# Tuning an antibody against flagellar protein FliS

The target is the bacterial flagellar protein FliS: MNIAFARNEYTNTKTNSLSSKAENFEAISFALDQLLNSMQGLRETSDIEQKDSCFEKSLTSIYFLQKCLDFEAGGELAKNLFRVYEFSRQAVLDFVLREKGSENMDKSIEYVTLIKEGWTEIESSL

The starting design is an antibody Fv: VH: DVQLQESGPGLVKPSQSLSLTCSVTGYSITRYYDSSWIRQFPGNKLEWMGYIRYNGTTYFNPSLKSRFSITRDTSKNQFFLKLNSVTTEDTATYYCTRSIHKDHFFDFWGQGTSVTVSS VL: DIQLTQTTSSLSASLGDRVTISCRASQDVGYFLNWYQQKPDGTVKLLIYYVDMLQSGVPSRFTASGSGRDYSLAISNLEQEDIATYFCQQGGSYPWTFGGGTKLEIK

Predicted structure:
């Protein structure tokens, strides 16, 4: 995972009607944080309502991140990010629905953390 | 084992209401899974009618306007279709389906039940 | 509503052949494009989700590809059990919609 990969996927939006790059970074950063926090919450909670909330938030964040990808501008990099987020979705499903333990979710947290670090580094270099 | 089974009348008169039941075994309709109705018209055209989510929230295809609703009986693990003021254009095979919550595809389908709207 | 067009409504092939079924969307659906098999008895099952992800239990001779508005399903080494109608479906925009279907017959 690298910063150029994440930057290309999210900074290649074609619309100049967006209010600022900071707002785009904030929405994507929020979704990345919510995904990380909700996956960590799934591992740590025994409370059914919190587990269902973390399940909902993780899937909502994954969908938002996948929906925001620009496959025309990003090409193969956009496909790779979609696959990383799909791996996250499968890891969440394996943990919650199939009781398969957290190995894949731990890998997902690692990959999404790297994407977030790359995303944050782009923002700080502006 | 996951199974969805549609049941209800095969013949309904115009202007009446169509009611169908989907009986679910192998999983709970109140956790992690969303439930949909899909119909197939003569000539094979498929139409997604809408869903009820695991938490009870709904979305209905605008093409059905206010005629269509989905409800459920969570104690029986069943969900229901109601379609009001039917016409011959509502003649179709009706399927109930499952999605994992937030999935944008249907991983299990019932067998389908044929409904004819005729005088 | 997004229209999905499967221009070939019916095709015929021999056992062991490879066939390709096309699906074109009226607008970009992202990666939210799925494929279903409907057997002659009316039973439906998911084959491929999100363009090219093979559903569990589906033979690897089913493959798919595409992006944007153009998608295809390929079936290699056709078997008698592949006699069915194949539908694409988009989940990128509400309401979710289906293609018109492509009926596959084996001679």
């Amino acid at each position: 995972m690298n910063i150029a990969f994440a930057r290309n996927e999210y900074t290649n939006t074609k619309t100049n009607s967006l209010s600022s790059k900071a707002e785009n970074f904030e929405a994507i950063s929020f979704a990345l944080d919510q995904l990380l926090n909700s996956m960590q919450g799934l591992r740590e909670t025994s409370d059914i309502e919190q587990k269902d909330s973390c399940f909902e938030k993780s899937l909502t964040s994954i969908y938002f991140l996948q929906k925001c990808l620009d496959f025309e501008a990003g090409g193969e990099l956009a496909k790779n990010l979609f696959r990383v987020y799909e791996f996250s979705r499968q890891a969440v499903l394996d943990f919650v629905l199939r009781e398969k333990g957290s190995e894949n979710m731990d890998k997902s947290i690692e990959y999404v953390t790297l994407i977030k670090e790359g995303w944050t580094e782009i923002e700080s270099s502006l | 084992d996951v199974q969805l089974q549609e049941s209800g009348p095969g013949l309904v008169k115009p202007s009446q209401s169509l009611s169908l039941t989907c009986s679910v075994t192998g999983y709970s309709i109140t956790r992690y899974y969303d439930s949909s109705w899909i119909r197939q018209f003569p000539g094979n055209k498929l139409e997604w009618m809408g869903y009820i989510r695991y938490n009870g929230t709904t979305y209905f295809n605008p093409s059905l306007k206010s005629r269509f609703s989905i409800t459920r009986d969570t104690s029986k693990n069943q969900f229901f279709l109601k379609l009001n003021s039917v016409t011959t254009e509502d003649t179709a095979t009706y399927y109930c389906t499952r999605s994992i919550h937030k999935d944008h595809f249907f991983d299990f389908w019932g067998q389908g039940t044929s409904v004819t709207v005729s005088s | 509503d997004i229209q999905l067009t499967q221009t070939t409504s019916s095709l015929s092939a021999s056992l062991g052949d490879r066939v390709t079924i096309s699906c074109r969307a009226s607008q970009d659906v992202g990666y939210f494009l799925n494929w279903y098999q409907q057997k002659p008895d009316g039973t439906v099952k998911l084959l491929i989700y999100y363009v090219d992800m093979l559903q569990s239990g589906v033979p690897s001779r089913f493959t798919a590809s595409g992006s944007g508005r153009d998608y295809s399903l390929a079936i290699s080494n056709l078997e008698q059990e592949d006699i069915a109608t194949y539908f694409c479906q988009q989940g990128g925009s509400y309401p979710w919609t289906f293609g018109g279907g492509t009926k596959l017959e084996i001679k």

The site is a helical surface of FliS, mixing hydrophobic residues (F55, L59, F71, F82, L93, V96, L97) with charged ones (D52, E56, K79, R83, E86, R89). Numbering runs sequentially along each chain, and antibody residues are marked VH or VL.

All structures and binding effects here are predicted rather than measured. Each round mutates the parent sequence, the best design so far, and is compared with it.

## Round 1: VH Y32E and VH Y54F

Together, VH Y32E and VH Y54F rank far worse, and the model cannot place the antibody reliably. In the parent sequence, VH Y32 in CDR-H1 hydrogen-bonds to FliS D52 and rests against F55, V96 and L97, while VH Y54 in CDR-H2 hydrogen-bonds to FliS E56. Glutamate plausibly suits neither the acidic nor the hydrophobic neighbors, though this pair cannot separate the two effects.

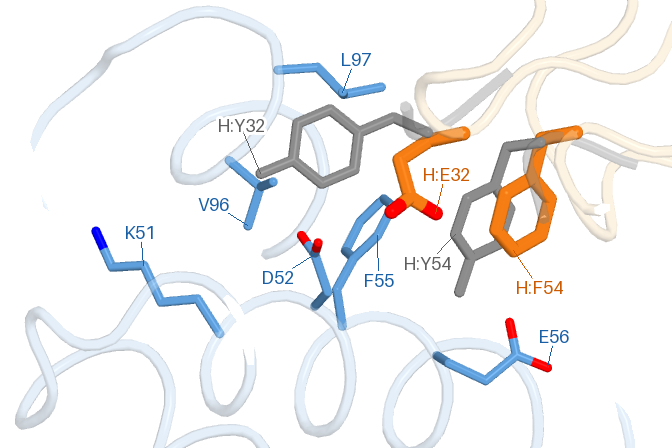
VH Y32E and VH Y54F near FliS D52, F55, E56, V96 and L97, with old side chains gray, new ones orange and target residues blue. Here and below, any dashes link polar atoms that lie close in one sampled model; the text follows the consensus of the predictions, so the two can differ.

## Round 2: VH Y33V and VL Y31A

With VH Y33V and VL Y31A, computed binding drops sharply and no dependable pose emerges. VH Y33 normally touches FliS L97, and VL Y31 in CDR-L1 lies against FliS F71, K79, F82 and R83. Removing both rings probably costs too much packing.

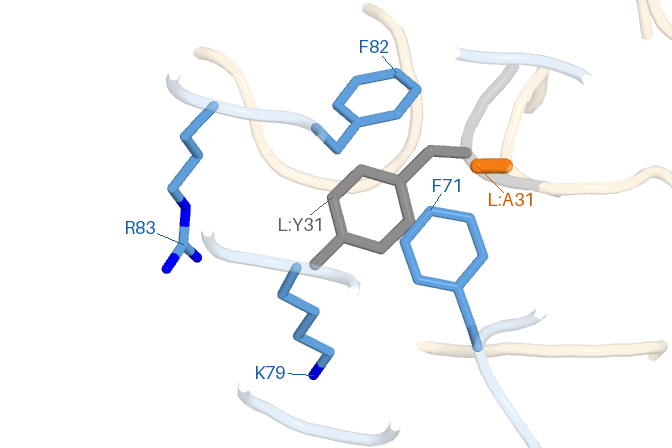
VL Y31A beside FliS F71, K79, F82 and R83.

## Round 3: VH I100F and VH D103F

The CDR-H3 pair VH I100F and VH D103F is expected to hurt badly, leaving the binding geometry uncertain. VH I100 nestles against FliS L93 and L97, and VH D103 forms a salt bridge with FliS R89. Phenylalanine may crowd the first spot and cannot pair charges at the second.

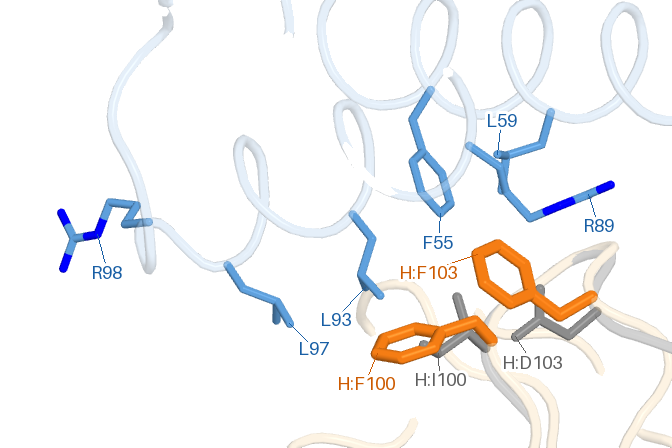
VH I100F and VH D103F near FliS R89, L93 and L97.

## Round 4: VL Y31D

VL Y31D alone ranks far worse. The aspartate keeps contact with FliS F71 and gains a salt bridge to K79, but loses F82 and R83. Even with a new hydrogen bond from VL Y49 to FliS E86, a charge pair appears to be a poor trade for the ring's broad packing.

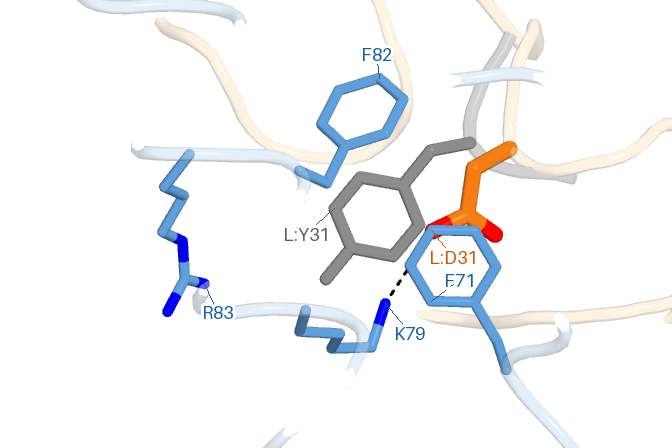
VL Y31D among FliS F71, K79, F82 and R83.

## Round 5: VH Y54F

On its own, VH Y54F leaves computed binding about level, and the parent sequence stays. Without the hydroxyl, the hydrogen bond to FliS E56 disappears and the ring only grazes that residue. The bond seems dispensable, which points to VH Y32E as the main problem in round 1.

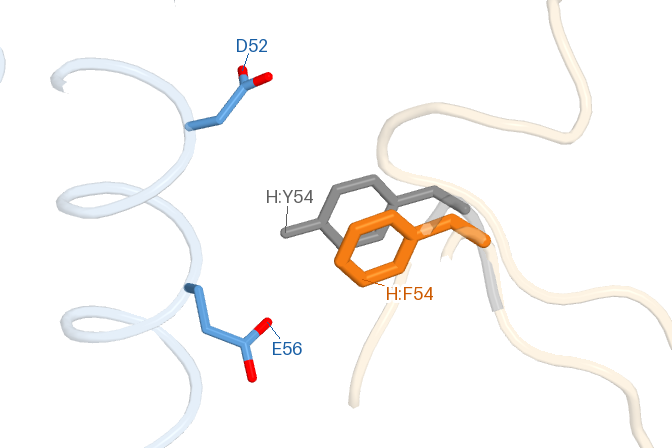
VH Y54F near FliS D52 and E56.

## Round 6: VH H101F

VH H101F makes binding more likely, by the model, and joins the parent sequence. The CDR-H3 histidine hydrogen-bonded to FliS E56. Phenylalanine gives up that bond but still leans on E56 and reaches L59, so hydrophobic contact seems worth more here. Meanwhile, VH K102 gains contact with FliS Y63 and VL F32 loses it.

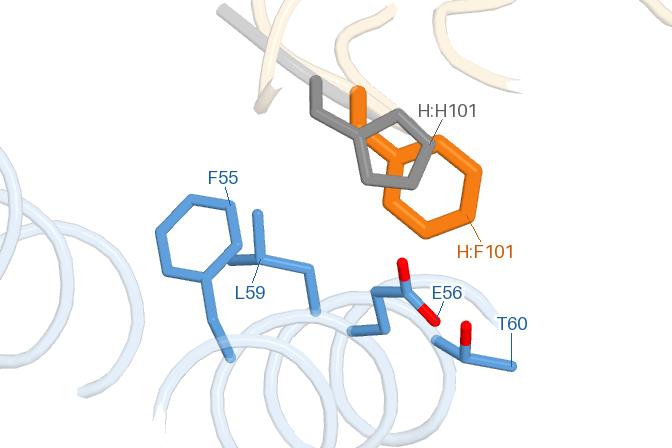
VH H101F beside FliS F55, E56, L59 and T60.

## Round 7: VL F32W and VL M53Y

Computed binding goes up with VL F32W and VL M53Y, and both carry forward. The tryptophan covers the same FliS residues as the phenylalanine (Q66, K67 and F82) with a larger ring. In CDR-L2, the methionine only brushed FliS E86, whereas tyrosine packs against it and hydrogen-bonds to R83. Either change could explain the gain.

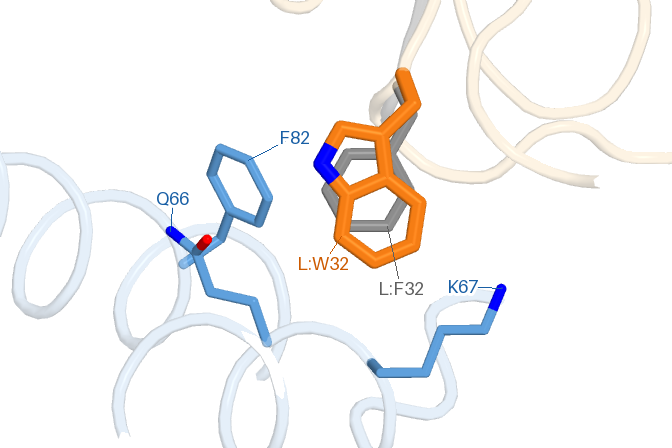
VL F32W against FliS Q66, K67 and F82.

## Round 8: VH Y32G and VL Y31K

Combining VH Y32G with VL Y31K ranks far worse. Glycine loses FliS D52, V96 and L97, keeping only a faint touch on F55. Lysine retains FliS F71 and F82 but loses K79 and R83, whose positive charges may repel it. Two broad contacts shrink at once, so neither takes sole blame.

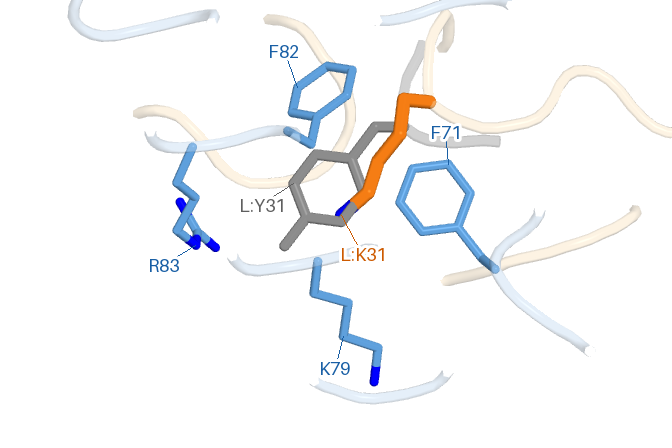
VL Y31K near FliS F71, K79, F82 and R83.

## Round 9: VH Y54S, VH F105Y and VL Y31F

The trio of VH Y54S, VH F105Y and VL Y31F is expected to help, and all three enter the parent sequence. Serine gives up the hydrogen bond to FliS E56, which already looked expendable. In CDR-H3, the new tyrosine turns a marginal contact with FliS R89 into a hydrogen bond. VL F31 loses a hydrogen bond to FliS R83 but still packs against F71, K79, F82 and R83. The R89 bond may drive the gain, though it is not tested alone.

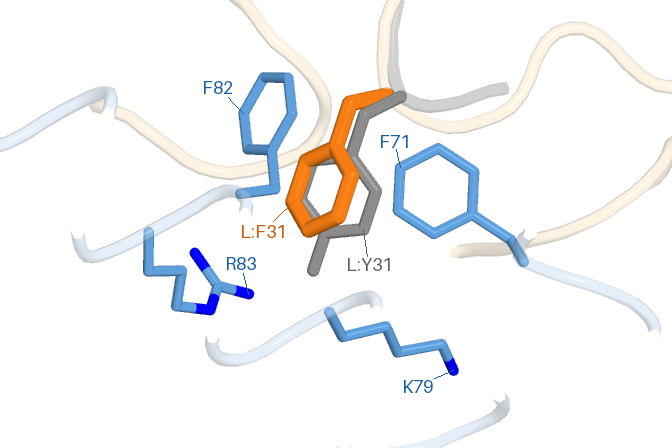
VL Y31F among FliS F71, K79, F82 and R83.

## Round 10: VH Y33L, VH I100R and VL Y49L

With VH Y33L, VH I100R and VL Y49L, the antibody is much less likely to bind, by the model, and its placement becomes unclear. Both original VH residues touch FliS L97, and the framework residue VL Y49 hydrogen-bonds to FliS Q90. Leucine cannot make that bond, and arginine probably fits poorly against FliS L93 and L97.

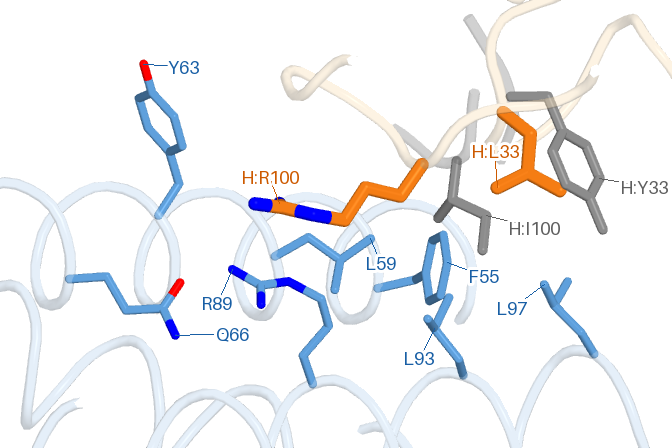
VH I100R and VH Y33L near FliS R89, L93 and L97.

## Round 11: VH Y32W, VH H104K and VL F31H

Computed binding goes down with VH Y32W, VH H104K and VL F31H. Tryptophan keeps the hydrogen bond to FliS D52 and the packing on F55, V96 and L97, and lysine touches FliS Y63 as histidine did. The smaller, more polar VL H31 loses FliS K79 and R83, making it a plausible but unproven cause.

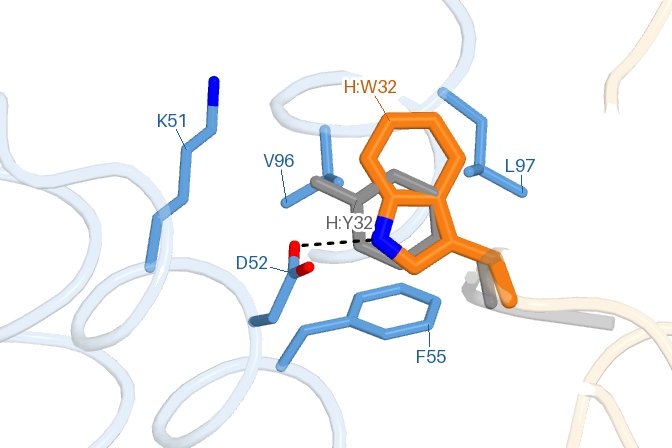
VH Y32W beside FliS D52, F55, V96 and L97.

## Round 12: VH K102Q, VL F31W and VL D52E

The set VH K102Q, VL F31W and VL D52E ranks worse. Glutamine keeps FliS T60 and Y63 and adds L59, while glutamate preserves the salt bridge to FliS R83. However, VL W31 no longer contacts R83, and VL Y53 loses its hydrogen bond to it. The bulkier VL residues may disturb the fit around this arginine.

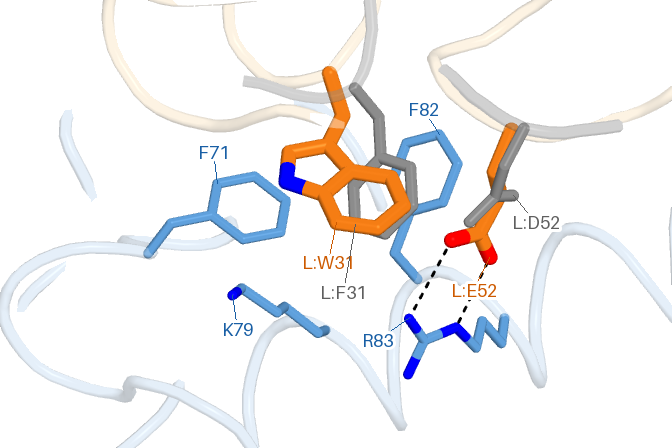
VL F31W and VL D52E near FliS F71, K79, F82 and R83.

## Round 13: VH Y32F and VL D52V

Pairing VH Y32F with VL D52V is expected to hurt. Phenylalanine preserves the packing but cannot hydrogen-bond to FliS D52. Valine loses the salt bridge to FliS R83 and finds no lasting contact, and the bond from VL Y53 to R83 also goes. These polar losses probably account for the decline.

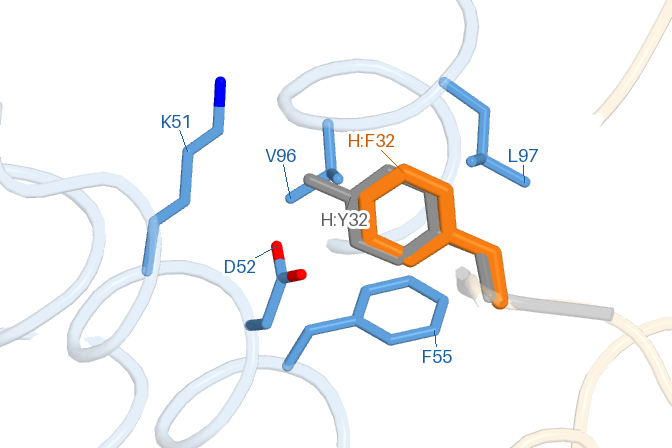
VH Y32F beside FliS D52, F55, V96 and L97.

## Round 14: VH Y33I

VH Y33I lowers computed binding. Unlike tyrosine, isoleucine fails to hold contact with FliS L97. Neighboring VH Y32 also loses FliS V96 and L97, and VH F101 loses FliS E56, suggesting that the ring helps position the residues around it.

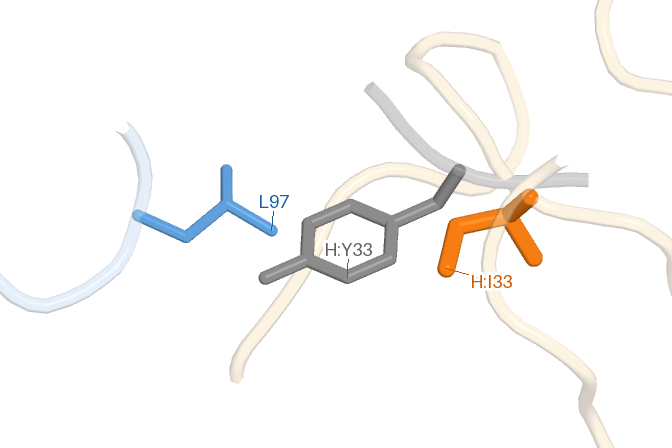
VH Y33I near FliS L97.

## What FliS wants from a binder

The best design comes from round 9 and ranks far better than the start, with a confidently predicted interface. It carries VH Y54S, H101F and F105Y, plus VL Y31F, F32W and M53Y.

Its sequence is: VH: DVQLQESGPGLVKPSQSLSLTCSVTGYSITRYYDSSWIRQFPGNKLEWMGYIRSNGTTYFNPSLKSRFSITRDTSKNQFFLKLNSVTTEDTATYYCTRSIFKDHYFDFWGQGTSVTVSS VL: DIQLTQTTSSLSASLGDRVTISCRASQDVGFWLNWYQQKPDGTVKLLIYYVDYLQSGVPSRFTASGSGRDYSLAISNLEQEDIATYFCQQGGSYPWTFGGGTKLEIK

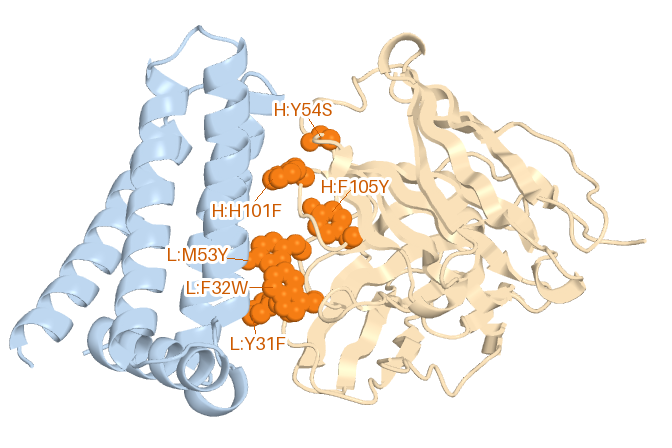
The final complex, with FliS pale blue, the antibody pale orange and side chains that differ from the start as orange spheres.

The predictions favor aromatic rings on the hydrophobic patches: phenylalanine or tyrosine at VL 31 against FliS F71 and F82, phenylalanine at VH 101 against FliS L59, and tyrosines at VH 32 and 33 around FliS L97. The best design also keeps VH I100 on FliS L93 and L97 and places VL W32 on FliS F82.

Polar partners appear useful at specific spots, though the evidence comes from combined mutations. VH Y32 bonds to FliS D52, VL D52 and Y53 hold FliS R83, and VH D103 and Y105 hold FliS R89. Hydrogen bonds to FliS E56 look optional.

The predictions argue against trading the VL 31 ring for a charge, replacing VH Y33 with an aliphatic side chain, or loosening the contacts around FliS R83.